# Interface edits in a minibinder against acylphosphatase

Target, an acylphosphatase from the PVC group: MTVRYEGRVQGVGFRFTCVKLAQGFEVTGWVKNEFDGSVTLVAEGEEDQLTGLLQAIRNSLLDRYITNELIRRSSATDEFETFGVRY

Starting design, a 94-residue minibinder: SPPTVNQLRDLIAVIREAIRLSEQYDKKGALGFIEIAIQMAEHIHLDSIQSKLERIRDDAQKMAASEIRAVVSRLNDVLAEAIRELEAAKRRAQ

The two are predicted to dock like this:
């Protein structure tokens, strides 16, 4: 799963909050600031875990900063072992 | 390991957002960002900053929303401390 978050999403603890929320789910991947001001989240896991993470982000303080959420599903690559910040 | 420049910039940005929300009398928002800043400071082992933020949070929880602006001066003191940590991290990165 790849998600693009748009809005005032950099400089508000977005990546840190995503990492903390992801600890409540069995997901792997990363979250990164993009040069265009967006945030990209990549997550792999069971569908209920991925859906749970997306809902947790929407129910967090981050919601007030998000103007657009663009979700793309894809096959898991199994290439990640943790969920963390990518720079 | 010591805090990185990126980690400290992220902490500083969150403290600034807590200040902005406190100035707008947004108690719920201010408390949320103070809590994020506490967790960030804990993660990078800034014990002094963490403890000061925890005291501010505990006091702020007891305030009415109309009183929340009172935490701004204390948050600015923590911000100044975080900026000094950032300057130290910049020197380490040279």

The target site comprised Arg15, Phe16, Thr17, Lys20, Leu61, Arg64 and Tyr65 in helices, and Arg8, Gly11, Val12, Gly13 and Tyr87 in loops. The binder faced it mainly with helices 1 and 2. All structures and binding effects were predicted by computer, and none was measured. Each mutant was compared with the running best, initially the starting design.

## 1. Asp10Leu

Predicted binding deteriorated sharply after Asp10Leu. Asp10, in binder helix 1, had formed a salt bridge with target Arg15, whereas the mutant had no reliable pose. Leucine cannot pair with arginine's charge, which probably explained the loss.

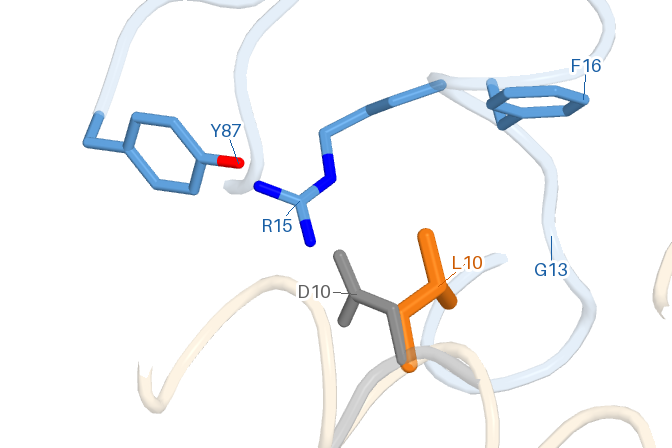
Asp10Leu overlaid on the earlier pose near target Arg15 and Tyr87, with the old side chain gray, the new one orange and target residues blue. Throughout, dashed lines are the polar contacts of just the one model drawn; the description keeps to bonds found in a majority of the models.

## 2. Asn6Gly, Glu17Gln, His43Phe

This combination greatly impaired predicted binding. In helix 1, Gly6 lost asparagine's packing on target Tyr87. Glu17 had formed a salt bridge with target Arg8 and both hydrogen-bonded to and packed against Tyr65, but neutral Gln17 only grazed Tyr65. In helix 2, Phe43 kept histidine's contact with target Phe16. The lost charge pair was a plausible cause, though not isolated.

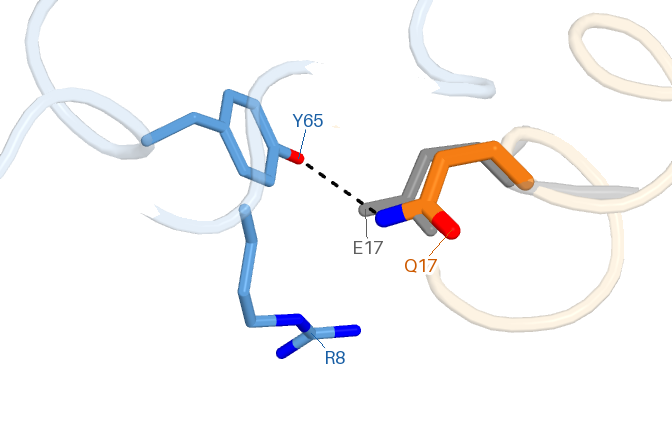
Glu17Gln with target Arg8 and Tyr65.

## 3. Leu21Phe

The predicted consequence of Leu21Phe was much weaker binding. Leu21, in helix 1, had brushed target Arg64 and Tyr65. The larger ring packed on Arg64, while binder Glu17 traded its packing on Tyr65 for Val12. The added bulk may have disturbed this neighbor's fit.

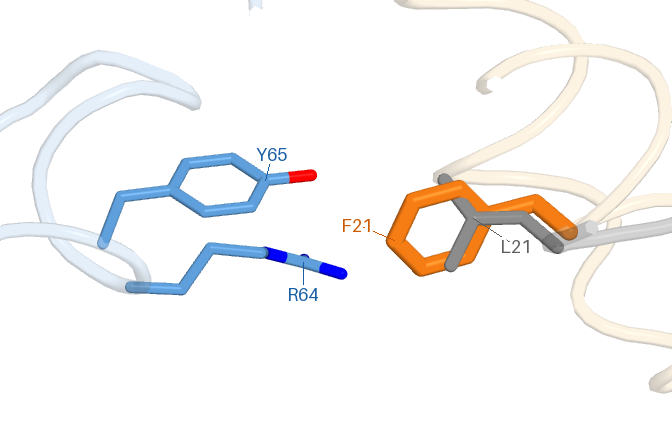
Leu21Phe with target Arg64 and Tyr65.

## 4. Asp10Ser, Glu17Asn, Met40Phe

These edits made for a far worse binder in the model, which could not place it reliably. The acids that had paired with target Arg15 and Arg8 were both gone, and a rigid ring replaced the flexible helix 2 methionine that had packed on target Phe16. Any of these could have contributed.

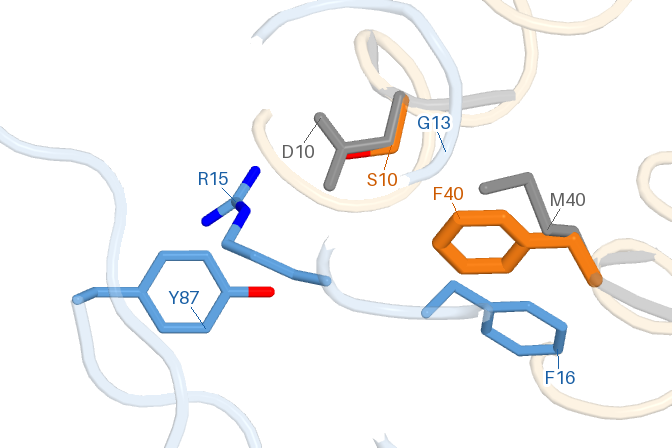
Asp10Ser and Met40Phe overlaid on the earlier pose near target Arg15 and Phe16.

## 5. Val14Leu

When Val14Leu was introduced, the predicted complex was much weaker. Val14, in helix 1, had lightly touched the target loop from Gly11 to Gly13. Leucine packed on Gly13, and binder Ile36 gained packing on target Phe16. These added contacts did not explain the loss, although crowding against the loop was possible.

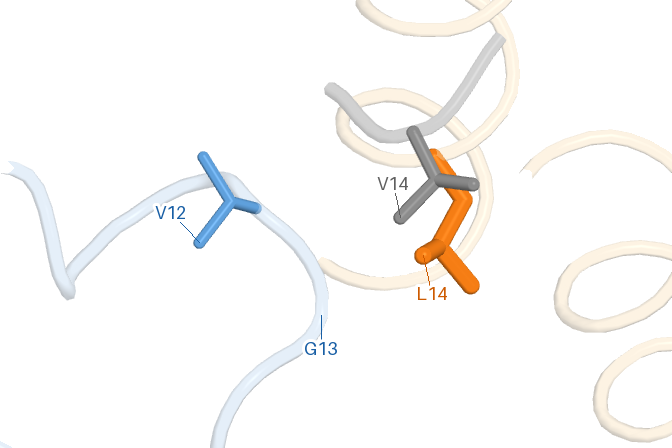
Val14Leu with target Val12 and Gly13.

## 6. Met40Ile

Met40Ile gave a large loss in predicted affinity. Methionine had packed on target Phe16, but this mutant's placement was uncertain. Isoleucine, also hydrophobic but shorter and branched near the backbone, may have fitted the ring less well.

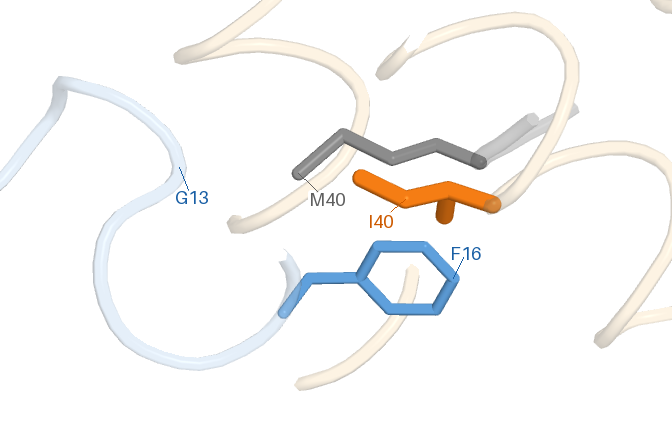
Met40Ile with target Gly13 and Phe16.

## 7. Ala13Gly, Gln39Ala, Met40Ile

Predicted binding deteriorated after these three edits. In helix 1, removing Ala13's methyl group reduced packing on target Gly11 to a glancing touch. In helix 2, Ala39 and Ile40 both still packed on target Phe16. Isoleucine could therefore reach the ring in this setting, and the contacts left unclear why the loss was smaller than with Met40Ile alone.

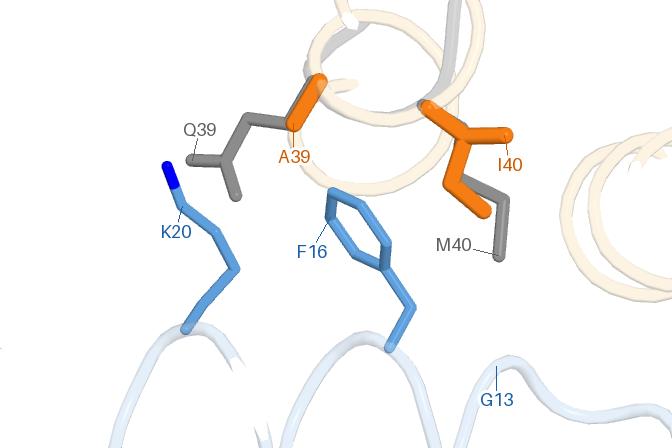
Met40Ile and Gln39Ala with target Gly13, Phe16 and Lys20.

## 8. Val14Tyr

Val14Tyr severely impaired predicted binding. Valine's light contact with the target's Gly11 to Gly13 loop gave way to no dependable pose. Together with Val14Leu, this suggested little room for a larger side chain.

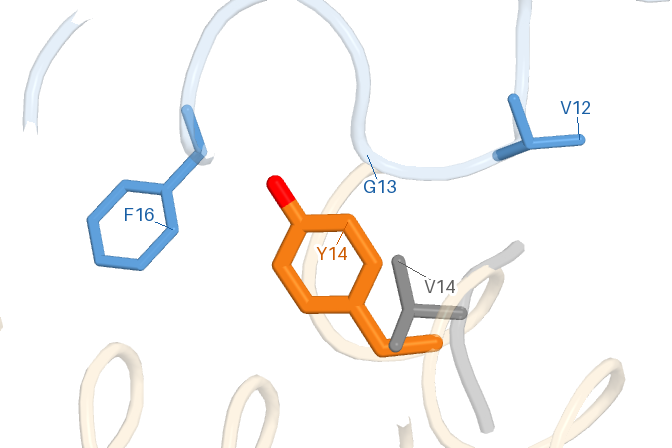
Val14Tyr with target Val12, Gly13 and Phe16.

## 9. Leu21Met, Ile36Met, Gln39Arg

The computed consequence of these edits was weakened binding. Like leucine, Met21 only brushed target Arg64 and Tyr65. In helix 2, Ile36 had grazed target Phe16, Thr17 and Leu61, whereas Met36 packed on Gly13 and Phe16. Arg39 kept glutamine's packing on Phe16. The contacts offered no clear cause, though extra positive charge may have suited this basic site poorly.

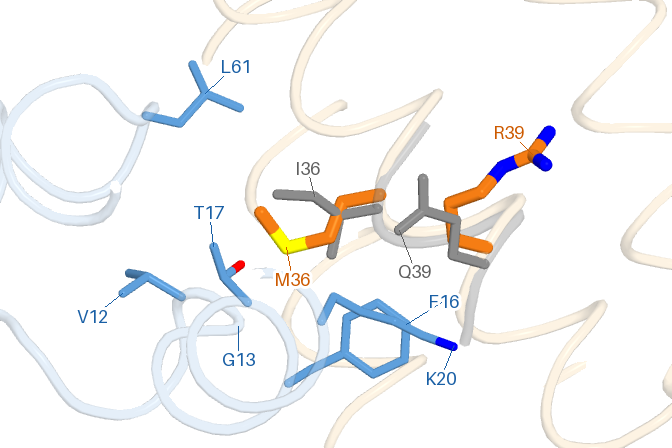
Ile36Met and Gln39Arg with target Gly13, Phe16, Thr17 and Lys20.

## 10. Asn6Leu, Gly29Asp, Met40Val

Together these edits made for a far worse predicted binder, with no trustworthy pose. Asn6 had packed on target Tyr87 and Met40 on Phe16, while Gly29, in helix 2, had just reached Arg64. Aspartate might have lacked room, or valine reach, but the effects could not be separated.

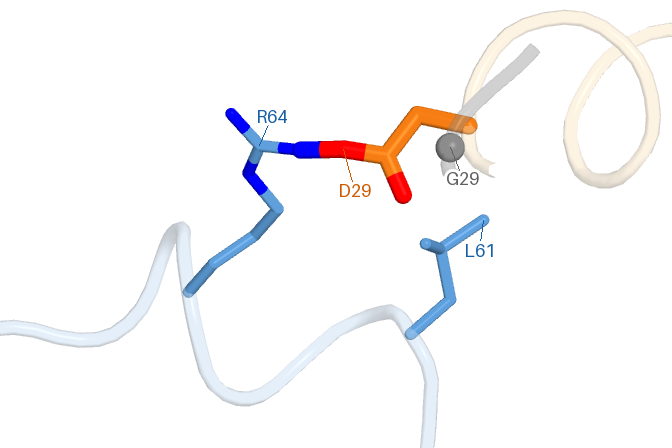
Gly29Asp with target Leu61 and Arg64.

## 11. Asn6Gln, Glu17Leu, His43Asn

When these edits were introduced, the modelled complex was far weaker and its arrangement uncertain. The original residues had contacted target Tyr87, Arg8 and Tyr65, and Phe16, respectively. Leu17 could supply neither glutamate's salt bridge nor its hydrogen bond, a possible cause alongside the longer Gln6 and the loss of the His43 ring.

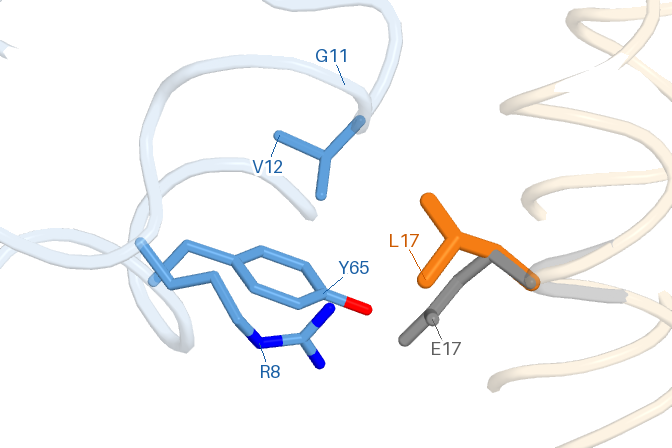
Glu17Leu overlaid on the earlier pose near target Arg8 and Tyr65.

## 12. Asp10Thr, Ala13Leu, Gly29Glu

This mutant showed a large loss in computed affinity and could not be positioned convincingly. Thr10 lacked the charge that had paired with target Arg15, while larger side chains replaced the small residues beside target Gly11 and Arg64. Both lost charge and crowding were plausible causes.

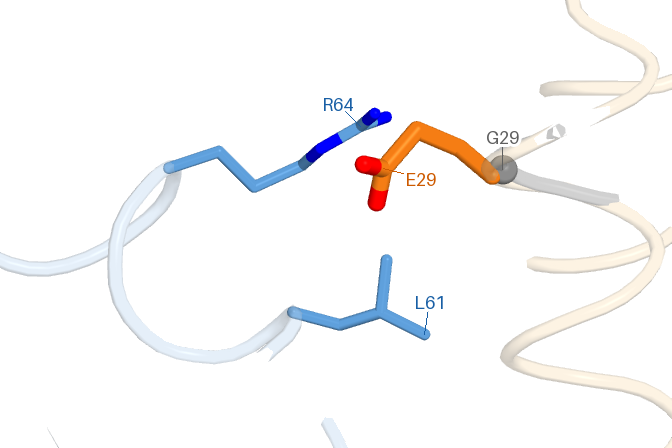
Gly29Glu overlaid on the earlier pose near target Leu61 and Arg64.

## 13. Gln7Glu, Gln50Lys, Ala88Glu

Predicted binding improved after these edits, and the mutant became the running best. Gln7, in helix 1, had grazed target Tyr87, but Glu7 made no lasting contact. Positions 50 and 88, in helices 3 and 4, made none before or after. Direct contacts thus did not explain the gain. A more negative net charge or steadier helices may have helped, and no single edit could be credited.

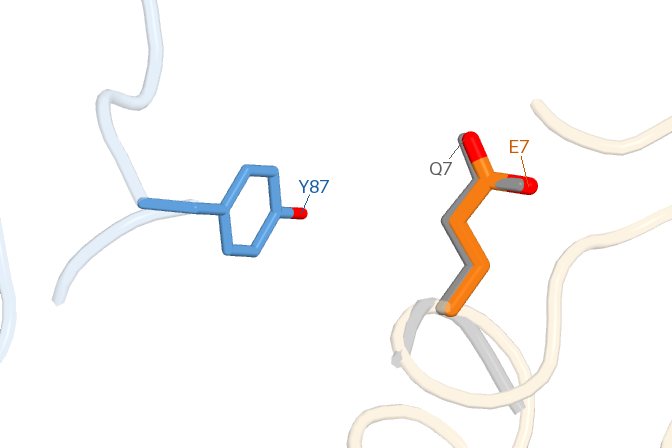
Gln7Glu with target Tyr87.

## 14. Asp26Tyr

Asp26Tyr greatly impaired predicted binding relative to the new running best. Asp26, in the loop between binder helices 1 and 2, had formed a salt bridge with target Arg64. Tyrosine packed on that arginine instead, apparently a poor substitute for an opposite charge.

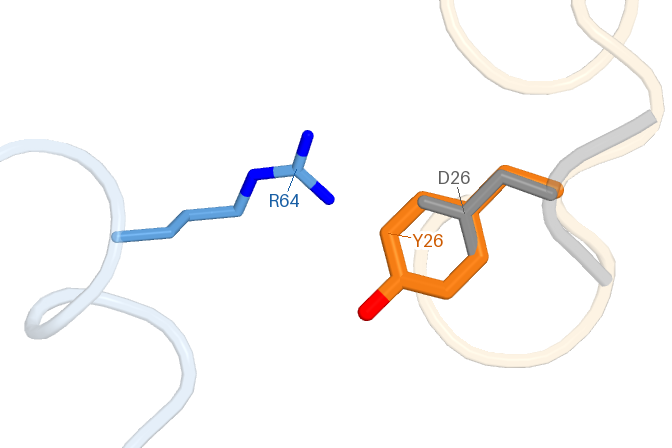
Asp26Tyr with target Arg64.

## 15. Asp10Asn, Leu21Ile, Met40Tyr

The predicted consequence of these edits was much weaker binding, without a credible pose. Asn10 kept roughly aspartate's shape but lost the charge facing target Arg15. Leu21 had lightly touched target Arg64 and Tyr65, and Met40 had packed on Phe16. All three positions had also suffered from single edits, so the cause remained open.

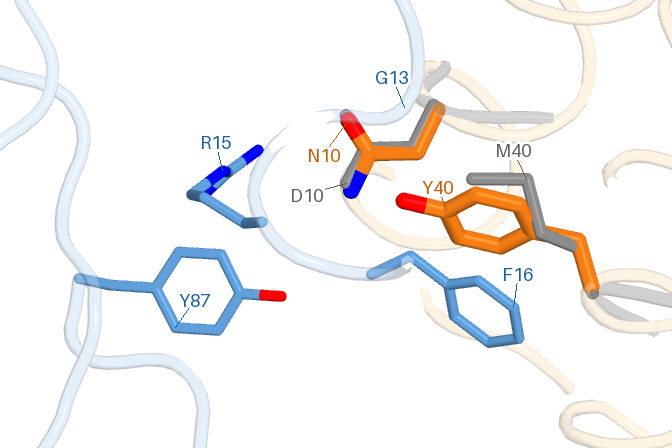
Met40Tyr and Asp10Asn overlaid on the earlier pose near target Phe16 and Arg15.

## 16. Phe33Gln

Phe33Gln made for a better predicted binder and became the running best. Phe33, in helix 2, had packed on target Val12, Leu61 and Tyr65. Glutamine kept only the Val12 packing but added a hydrogen bond to that residue's backbone. Binder Val14 and Glu17 also gained packing on Val12. The slimmer, polar side chain probably satisfied the loop backbone and let helix 1 settle closer.

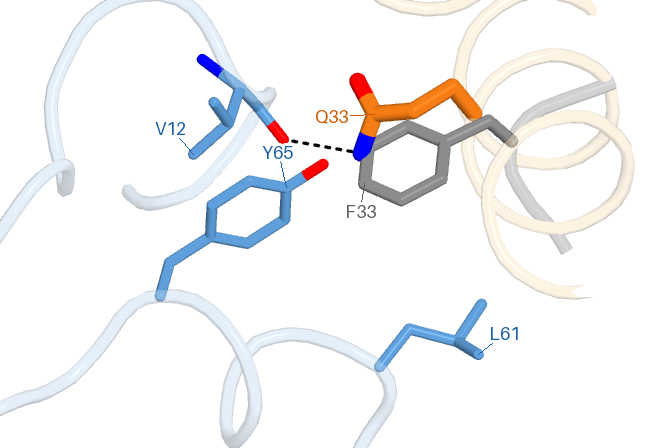
Phe33Gln with target Val12, Leu61 and Tyr65.

## The final design

The overall best carried Gln7Glu, Gln50Lys, Ala88Glu and Phe33Gln. It was predicted to bind far better than the starting design, with a confidently modelled interface in which binder Asp10 also hydrogen-bonded to target Tyr87.

Final sequence: SPPTVNELRDLIAVIREAIRLSEQYDKKGALGQIEIAIQMAEHIHLDSIKSKLERIRDDAQKMAASEIRAVVSRLNDVLAEAIRELEEAKRRAQ

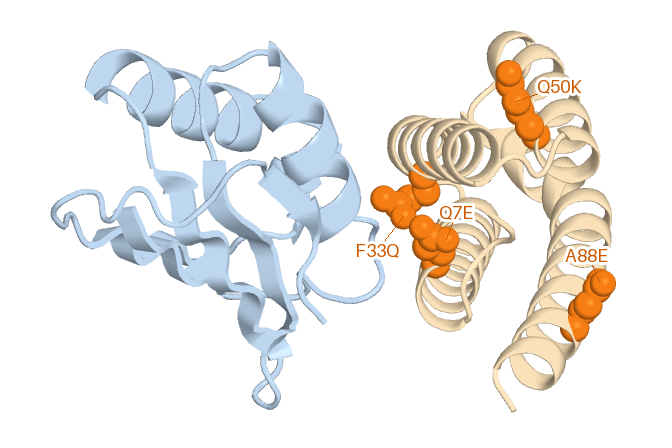
The final complex, with the target pale blue, the binder pale orange and side chains that differ from the start as orange spheres.

## What this target wants from a binder

The predictions favored acids facing the target's arginines: binder Asp10 at Arg15, Glu17 at Arg8 and Tyr65, and Asp26 at Arg64. Every mutant that removed one fared far worse, although Glu17 was never edited alone.

Along the target's Gly11 to Gly13 loop, they favored compact residues, Val14 and less certainly Ala13, with Gln33 bonding to the Val12 backbone. Target Phe16 was covered by binder Gln39, Met40 and His43, and no replacement for the flexible methionine did as well. Binder Asn6 packed on target Tyr87, though its role was never isolated.

The predictions argued against neutralizing the acids, enlarging binder position 14, or placing a ring at position 21. Added packing alone did not ensure better predicted binding, and matching charges and backbone polar groups appeared to matter more.